Nanobody mutations against a mycobacterial DUF4189 domain-containing protein

The site on this DUF4189 domain-containing protein from Mycobacterium posed a mixed chemical problem. Its strands carried aromatic and aliphatic side chains, while its loops offered aspartates and glycine-rich backbone. A binder had to cover the nonpolar surface without stranding the polar groups beside it.

Target sequence: MPLHSAEAHTHKPVAHADQGSIAVVRPVPPSTRYGAIAVADNGAIGKAWRHRSRTDADQAALRQCGSPGCKVVSRFIGCGAVAHDGSVYHGGIGSTRPAAEQNAMTRLGGGWIVTWACN

Starting nanobody, numbered sequentially like the target: QVQLVESGGGLVQAGGSLRLSCAASGYTSSIKAMGWFRQAPGKEREGVAAMILRNDITLYADSVKGRFTISRDKGKNTVYLQMDSLKPEDTATYYCAAKLDRGFGTAGYHWGQGTQVTVSS

A model of the two together, with the target as the first chain:
């Protein structure tokens, strides 16, 4: 489920076209999208993706998590994942879901994937 | 020392159910979590389900959510895995595992000997 802020994307802010000449198309920088996953020790989970800023992603994930003790454990541009090894949560990131999941697991691949999200 | 004793494996038709159990004995006060991993021939061992003993939080692989349920006896270090709606791809050796209070990831796990689950089509 995508968590979109209401994107007032406007538009294209790039000023264009001079009179009587070939319009100069400026490359629009890629809009980086941000995601975050938050967890608490009581098992609460919040996930956010496709936000326009790191701060918005973190706050959305914390709001969805909704418990005292929620903290963001994965901050991602591609994909994020969270694993639990029986003692603590581990956050991970990667360009794909499998990469994020492997990053979240410890060196020996231990633990269980709790959740994941991608932008 | 911790010892893990598994039971409940067997042969079952697709769509059927099995219940695995795992009892921990020995120095069990150090156990933080108990659960199940599985390994099919030619595949890497994967986590199936676990329970965090201090607060009973349960963890499941995506492939088993909604079909498998981990539970435990209160006051004992015994966990159960109820496996419903079994599919041939669930065929594997299932290992009980106990996470002790040391090591990261699976380095801190104590493992049972494994029990075979075979799901026929």
């Amino acid at each position: 489920m995508p968590l979109h802020s209401a994107e007032a994307h406007t538009h294209k802010p790039v000023a264009h076209a001079d009179q009587g000449s070939i319009a100069v198309v400026r490359p629009v920088p890629p809009s980086t999208r941000y995601g975050a996953i938050a967890v608490a020790d009581n098992g609460a989970i919040g996930k956010a993706w496709r936000h326009r800023s790191r701060t918005d992603a973190d706050q959305a994930a914390l709001r969805q998590c909704g418990s005292p003790g929620c903290k963001v454990v994965s901050r991602f541009i591609g994909c994020g994942a969270v694993a639990h090894d029986g003692s603590v949560y581990h956050g991970g990131i990667g360009s794909t879901r499998p990469a994020a999941e492997q990053n979240a697991m410890t060196r020996l691949g231990g633990g269980w994937i709790v959740t994941w999200a991608c932008n | 020392q911790v010892q893990l004793v598994e039971s409940g494996g067997g042969l079952v038709q697709a769509g059927g159910s099995l219940r695995l159990s795992c009892a921990a004995s020995g120095y069990t006060s150090s156990i933080k979590a108990m659960g199940w991993f599985r390994q099919a021939p030619g595949k890497e061992r994967e986590g199936v389900a676990a329970m965090i003993l201090r607060n009973d939080i349960t963890l499941y692989a995506d492939s088993v959510k909604g079909r498998f349920t981990i539970s435990r006896d209160k006051g004992k270090n015994t966990v159960y895995l109820q496996m419903d709606s079994l599919k041939p791809e669930d065929t594997a050796t299932y290992y009980c595992a106990a996470k002790l209070d040391r090591g990261f990831g699976t380095a801190g796990y104590h493992w049972g000997q494994g029990t075979q689950v075979t799901v026929s089509s």

Every structure and effect reported here was computed, not measured. Each variant was built on and compared with the template, the best design up to that point. At the start, binder Phe37, Ala50, Leu59 and Tyr109 lay against target Trp112, and CDR2 also reached target Asp41, Asn42, His84 and Gly86.

For binding to the target, G35N+I57T was predicted to be detrimental. In the template, CDR1 Gly35 grazed target Trp112 and CDR2 Ile57 rested on target Asn42. The variant could not be placed reliably, so the effects of the two polar replacements could not be separated.

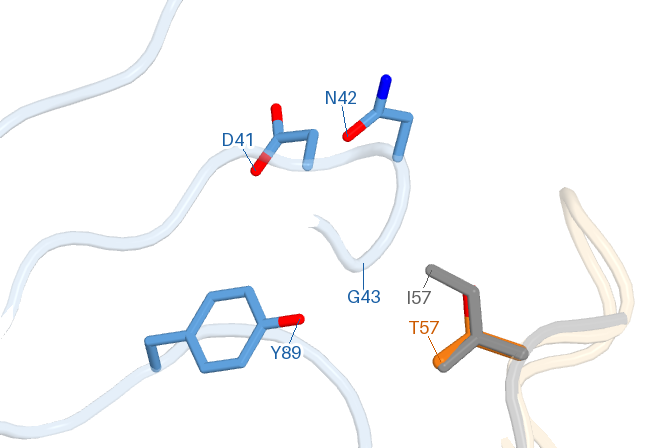
I57T laid onto the template's pose near target Asp41, Asn42 and Tyr89, with the old side chain gray, the new one orange and target residues blue. These views use one predicted model apiece and draw its polar contacts as dashes; the text follows the consensus of the predictions, so the two can differ.

The binder with A50H underperformed the template in the prediction. Ala50 in CDR2 had set its methyl group against target Trp112, and with histidine no dependable binding mode emerged. A polar ring may have been too large for that space.

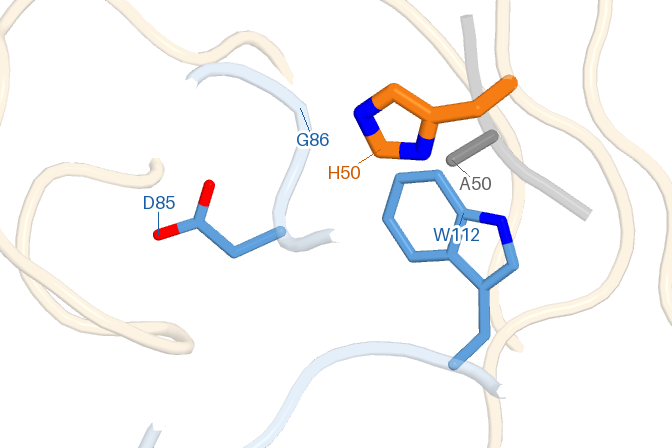
A50H beside target Asp85, Gly86 and Trp112.

K32L+Y109L was predicted to make the binder far more potent, and this variant became the template. Leu32 in CDR1, like the lysine, only brushed target Gly86, and now Ser87 too. Leu109 in CDR3 stayed against target Trp112 but gave up tyrosine's hydrogen bond to the target Asp85 backbone. The binder shifted, bringing its Leu59 onto target Val114. Better nonpolar seating was a plausible cause, though neither mutation was tested alone.

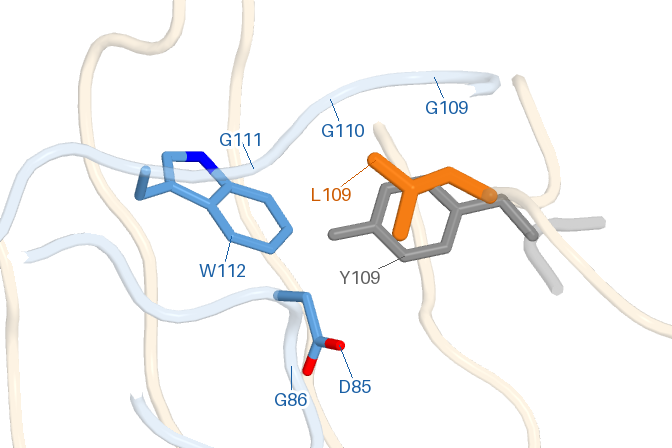
Y109L beside target Asp85, Gly110 and Trp112.

K99H+L109W was detrimental to modelled binding. In CDR3, Lys99 had lightly touched target Asp85 and Leu109 had met target Trp112. The variant sat differently, with His99 against target Lys71 and Val72, and Trp109 hydrogen-bonded to the target Cys70 backbone. The new rings may have fitted the original site poorly.

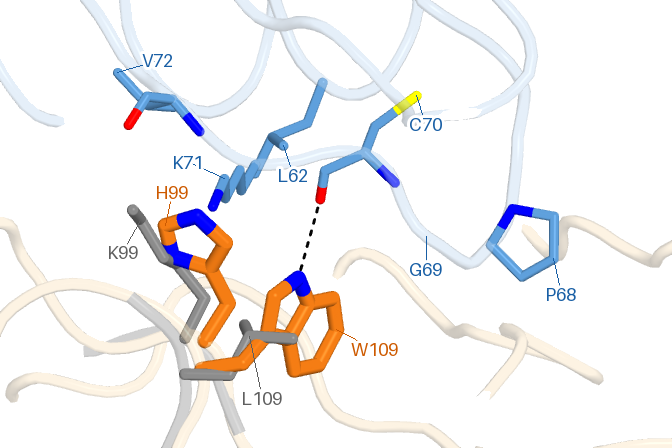
K99H+L109W near target Cys70, Lys71 and Val72, with the old binder laid onto the new pose.

The binder with L59E was predicted to fall far short of the template. Leu59 in CDR2 had covered target Val114, whereas the glutamate variant had no well-defined position. Stripping water from a carboxylate beside a nonpolar side chain was probably too costly.

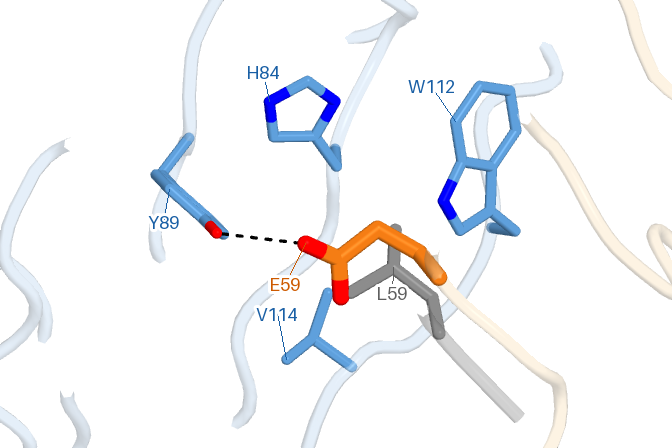
L59E beside target His84, Tyr89, Trp112 and Val114.

G35W was expected to leave the binder far less potent. Binder Gly35 had sat just within reach of target Trp112, and adding an indole left the complex unresolved. That light contact apparently did not mean there was room for a large side chain.

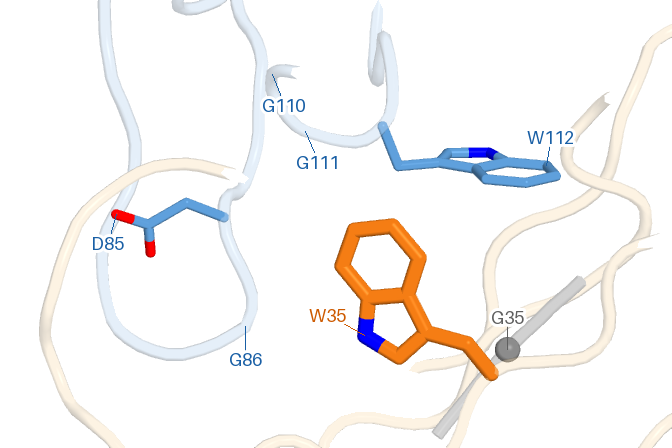
G35W near target Asp85, Gly110 and Trp112.

For predicted binding, G35V+G108Y was strongly detrimental. Binder Gly35 had bordered target Trp112, while CDR3 Gly108 had no persistent contact. No reliable arrangement was found. Crowding or lost backbone freedom at either glycine could have been responsible.

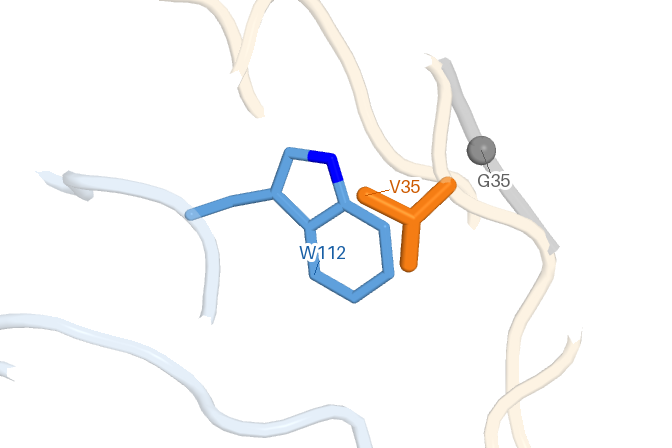
G35V laid onto the template's pose beside target Trp112.

The binder with L32F fell well below the template in computed binding. Leu32 had only skimmed target Gly86 and Ser87, yet phenylalanine left the placement uncertain. Such faint contacts did not explain so large a loss, although a rigid ring might have crowded the loop.

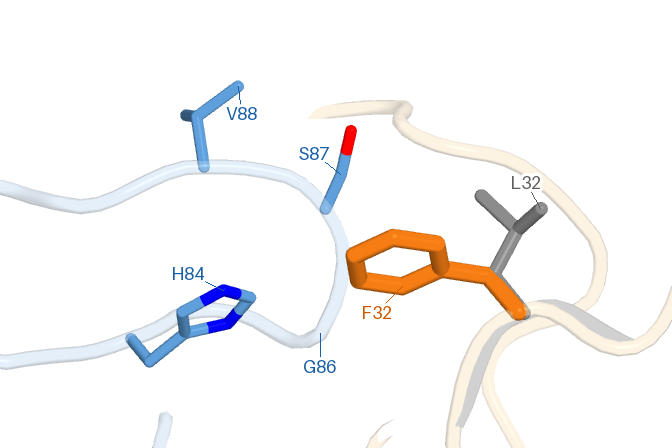
L32F laid onto the template's pose near target His84, Gly86 and Ser87.

L32N+A50R was predicted to render the binder much less potent. The template's Leu32 had bordered target Gly86 and Ser87, and its Ala50 had met target Trp112; the variant found no convincing fit. Arginine may have overfilled position 50, as suspected for histidine, but Asn32 could also have contributed.

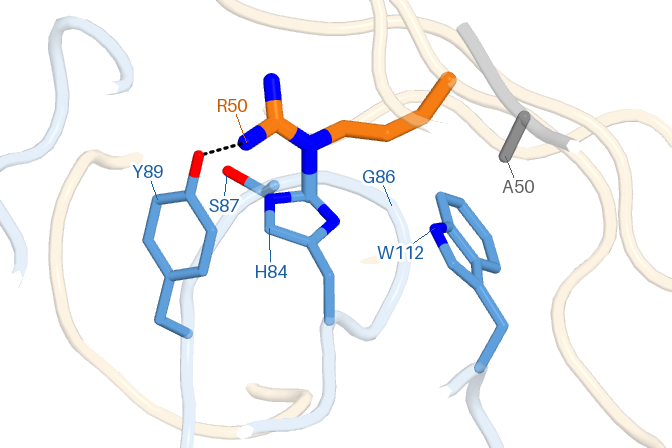
A50R beside target His84, Tyr89 and Trp112.

I57V was beneficial for modelled binding and was carried forward. Valine met target Asn42 and Gly43 just as isoleucine had. Elsewhere, binder Arg54 gained a salt bridge to target Asp41, and binder Lys99 and Gly108 gained hydrogen bonds to the backbones of target Asp85 and Gly109, respectively. Binder Asp62 lost its links to target Arg97 and Trp116. Removing one carbon may have let the loops settle closer.

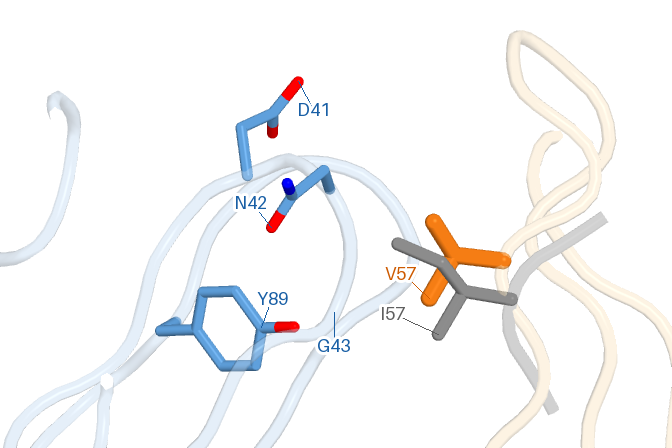
I57V beside target Asp41, Asn42, Gly43 and Tyr89.

The binder with V57I+L100S was predicted to underperform the new template by a wide margin. Ile57 met target Asn42 but not Gly43, and the bonds from binder Arg54 and Gly108 disappeared. Neither leucine nor serine at binder position 100 made a lasting contact. The loss exceeded the earlier gain from valine, suggesting that Leu100 mattered indirectly, perhaps by supporting CDR3.

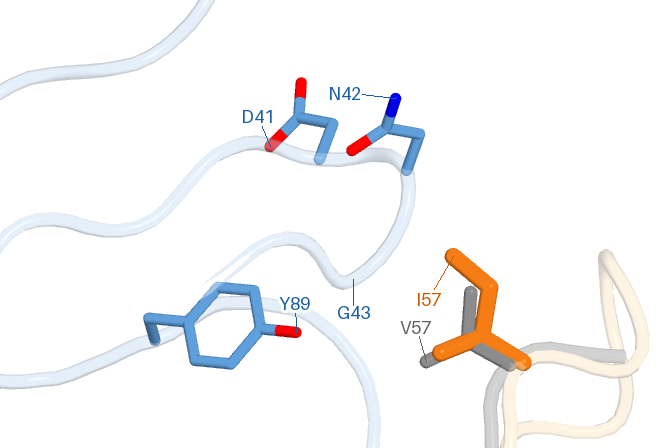
V57I beside target Asp41, Asn42, Gly43 and Tyr89.

I52V+T58G made the binder more potent in the prediction, and both mutations joined the template. In CDR2, Val52 kept isoleucine's contact with target His84 but lost Gly86, while position 58 had no steady partner before or after. Binder Asp62 came to rest on target Thr115. These contacts did not clearly explain the gain.

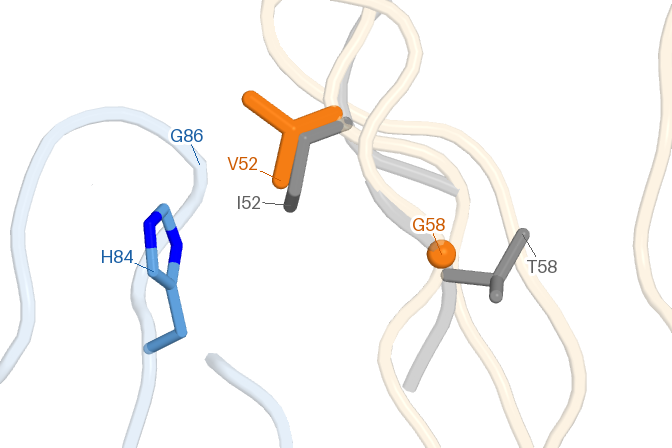
I52V+T58G with target His84 and Gly86.

For binding, R54S was computed to be about neutral, and the template kept Arg54. Serine lost arginine's salt bridge to target Asp41 and its hydrogen bond to the target Ser87 backbone. Binder Asn55 also lost a hydrogen bond to that aspartate. These interactions may have done little more than replace bonds to water.

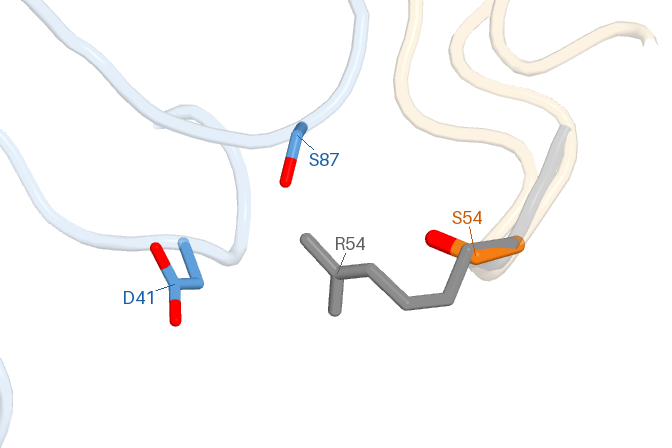
R54S near target Asp41 and Ser87.

The binder with G35S+L109G trailed far behind the template in predicted binding. Gly35 had bordered target Trp112, and Leu109 had covered target Gly110 and Trp112; the variant had no trustworthy pose. Either the added serine or the missing leucine could have spoiled the fit around the indole.

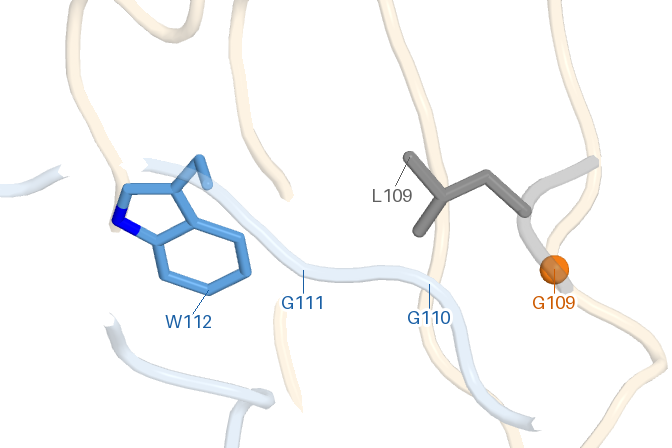
L109G beside target Gly110, Gly111 and Trp112.

V52I was expected to leave the binder about equally potent, so Val52 stayed. Isoleucine retained target His84 and regained Gly86, while binder Asn55 lost a hydrogen bond to target Asp41. Because this reversal mattered little, T58G was the likelier source of the earlier gain, perhaps through a more flexible backbone.

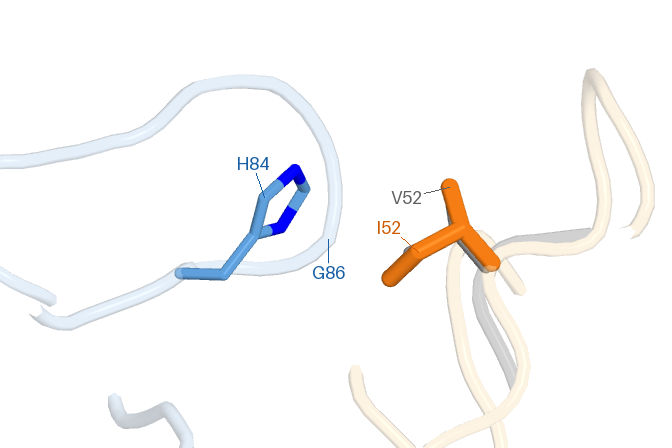
V52I beside target His84 and Gly86.

G108R+L109R was highly detrimental to computed binding. Arg108 lost glycine's backbone hydrogen bond with target Gly109. Binder Arg109 bonded to the backbones of target Gly109 and Gly110 but, unlike leucine, did not cover Trp112. The new polar contacts apparently could not repay those losses.

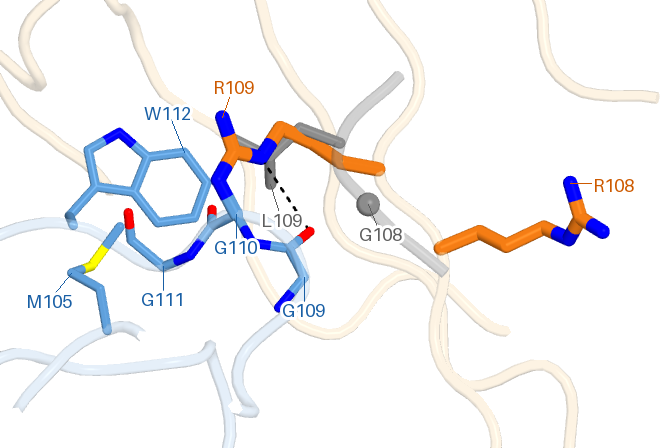
G108R+L109R near target Gly109, Gly110 and Trp112.

The binder with K99R was predicted to underperform the template severely. Arginine kept lysine's hydrogen bond to the target Asp85 backbone and added one to that of target Gly110, but no longer lay against target Gly109. With charge unchanged, the broader guanidinium group probably fitted less well between these loops.

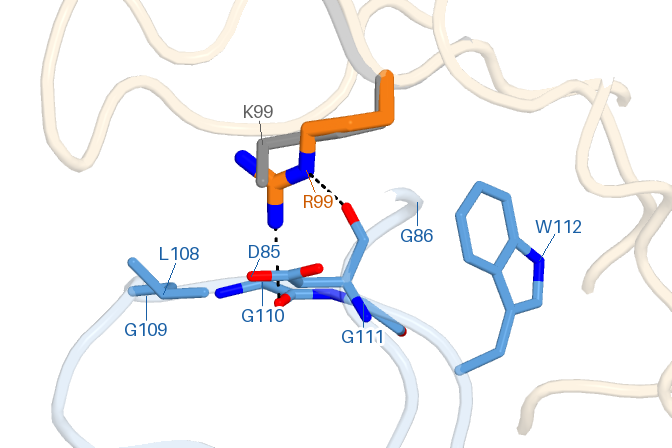
K99R near target Asp85, Gly109 and Gly110.

G35D+L59I rendered the binder far less potent in the prediction. Gly35 had adjoined target Trp112, and Leu59 had spanned target His84, Tyr89 and Val114. The variant could not be positioned with confidence. A carboxylate beside the indole was a likely liability, but isoleucine's different branching could not be ruled out.

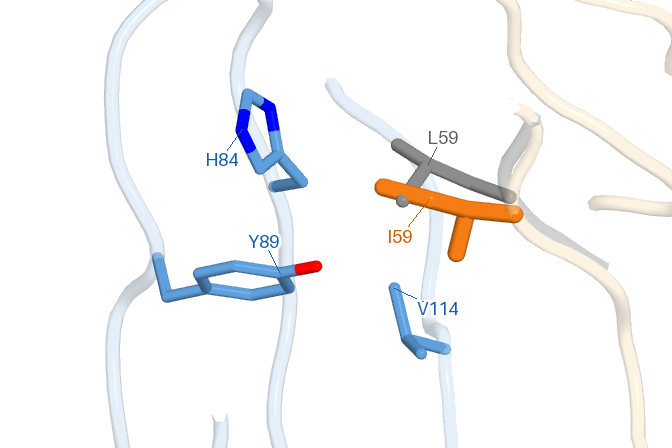
L59I laid onto the template's pose beside target His84, Tyr89 and Val114.

The best design overall carried K32L+I52V+I57V+T58G+Y109L. It was predicted to bind far better than the starting nanobody, with a confidently modelled interface.

Final sequence: QVQLVESGGGLVQAGGSLRLSCAASGYTSSILAMGWFRQAPGKEREGVAAMVLRNDVGLYADSVKGRFTISRDKGKNTVYLQMDSLKPEDTATYYCAAKLDRGFGTAGLHWGQGTQVTVSS

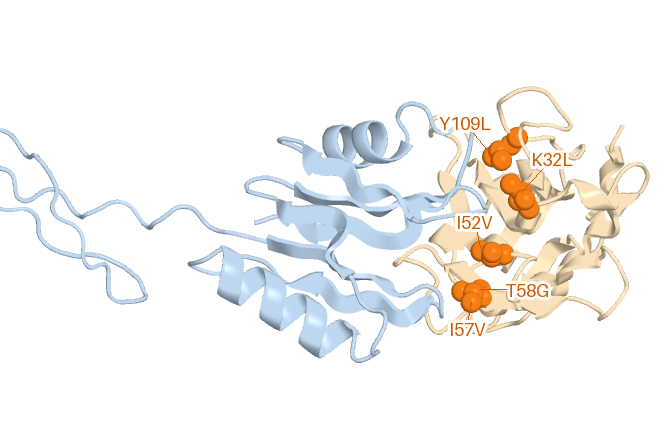
The whole final complex, with the target pale blue, the binder pale orange and the side chains that differ from the start as orange spheres.

The predictions favored a compact, nonpolar surround for target Trp112, formed by binder Ala33, Phe37, Ala50 and Leu109, with backbone hydrogen bonds from binder Trp36 and Ala49. Alongside it, they favored Leu59 over target His84, Tyr89 and Val114, and the shorter valine at position 57 against target Asn42. Leu32 and Leu109 were favored as a pair, and Gly58 probably helped indirectly. At the target's loops, the preferred design used the slender Lys99 and the backbone of Gly108 for hydrogen bonds, with Leu100 retained nearby. Binder position 52 accepted valine or isoleucine, and the Arg54 salt bridge was dispensable.

On the binder, the predictions disfavored bulky polar residues at 50, phenylalanine at 32, glutamate at 59 and arginine at 99. Every variant that replaced Gly35, Gly108 or Leu109 also lost ground, although only G35W was tested alone. Overall, close fit with modest side chains seemed to count for more than added bulk or charge.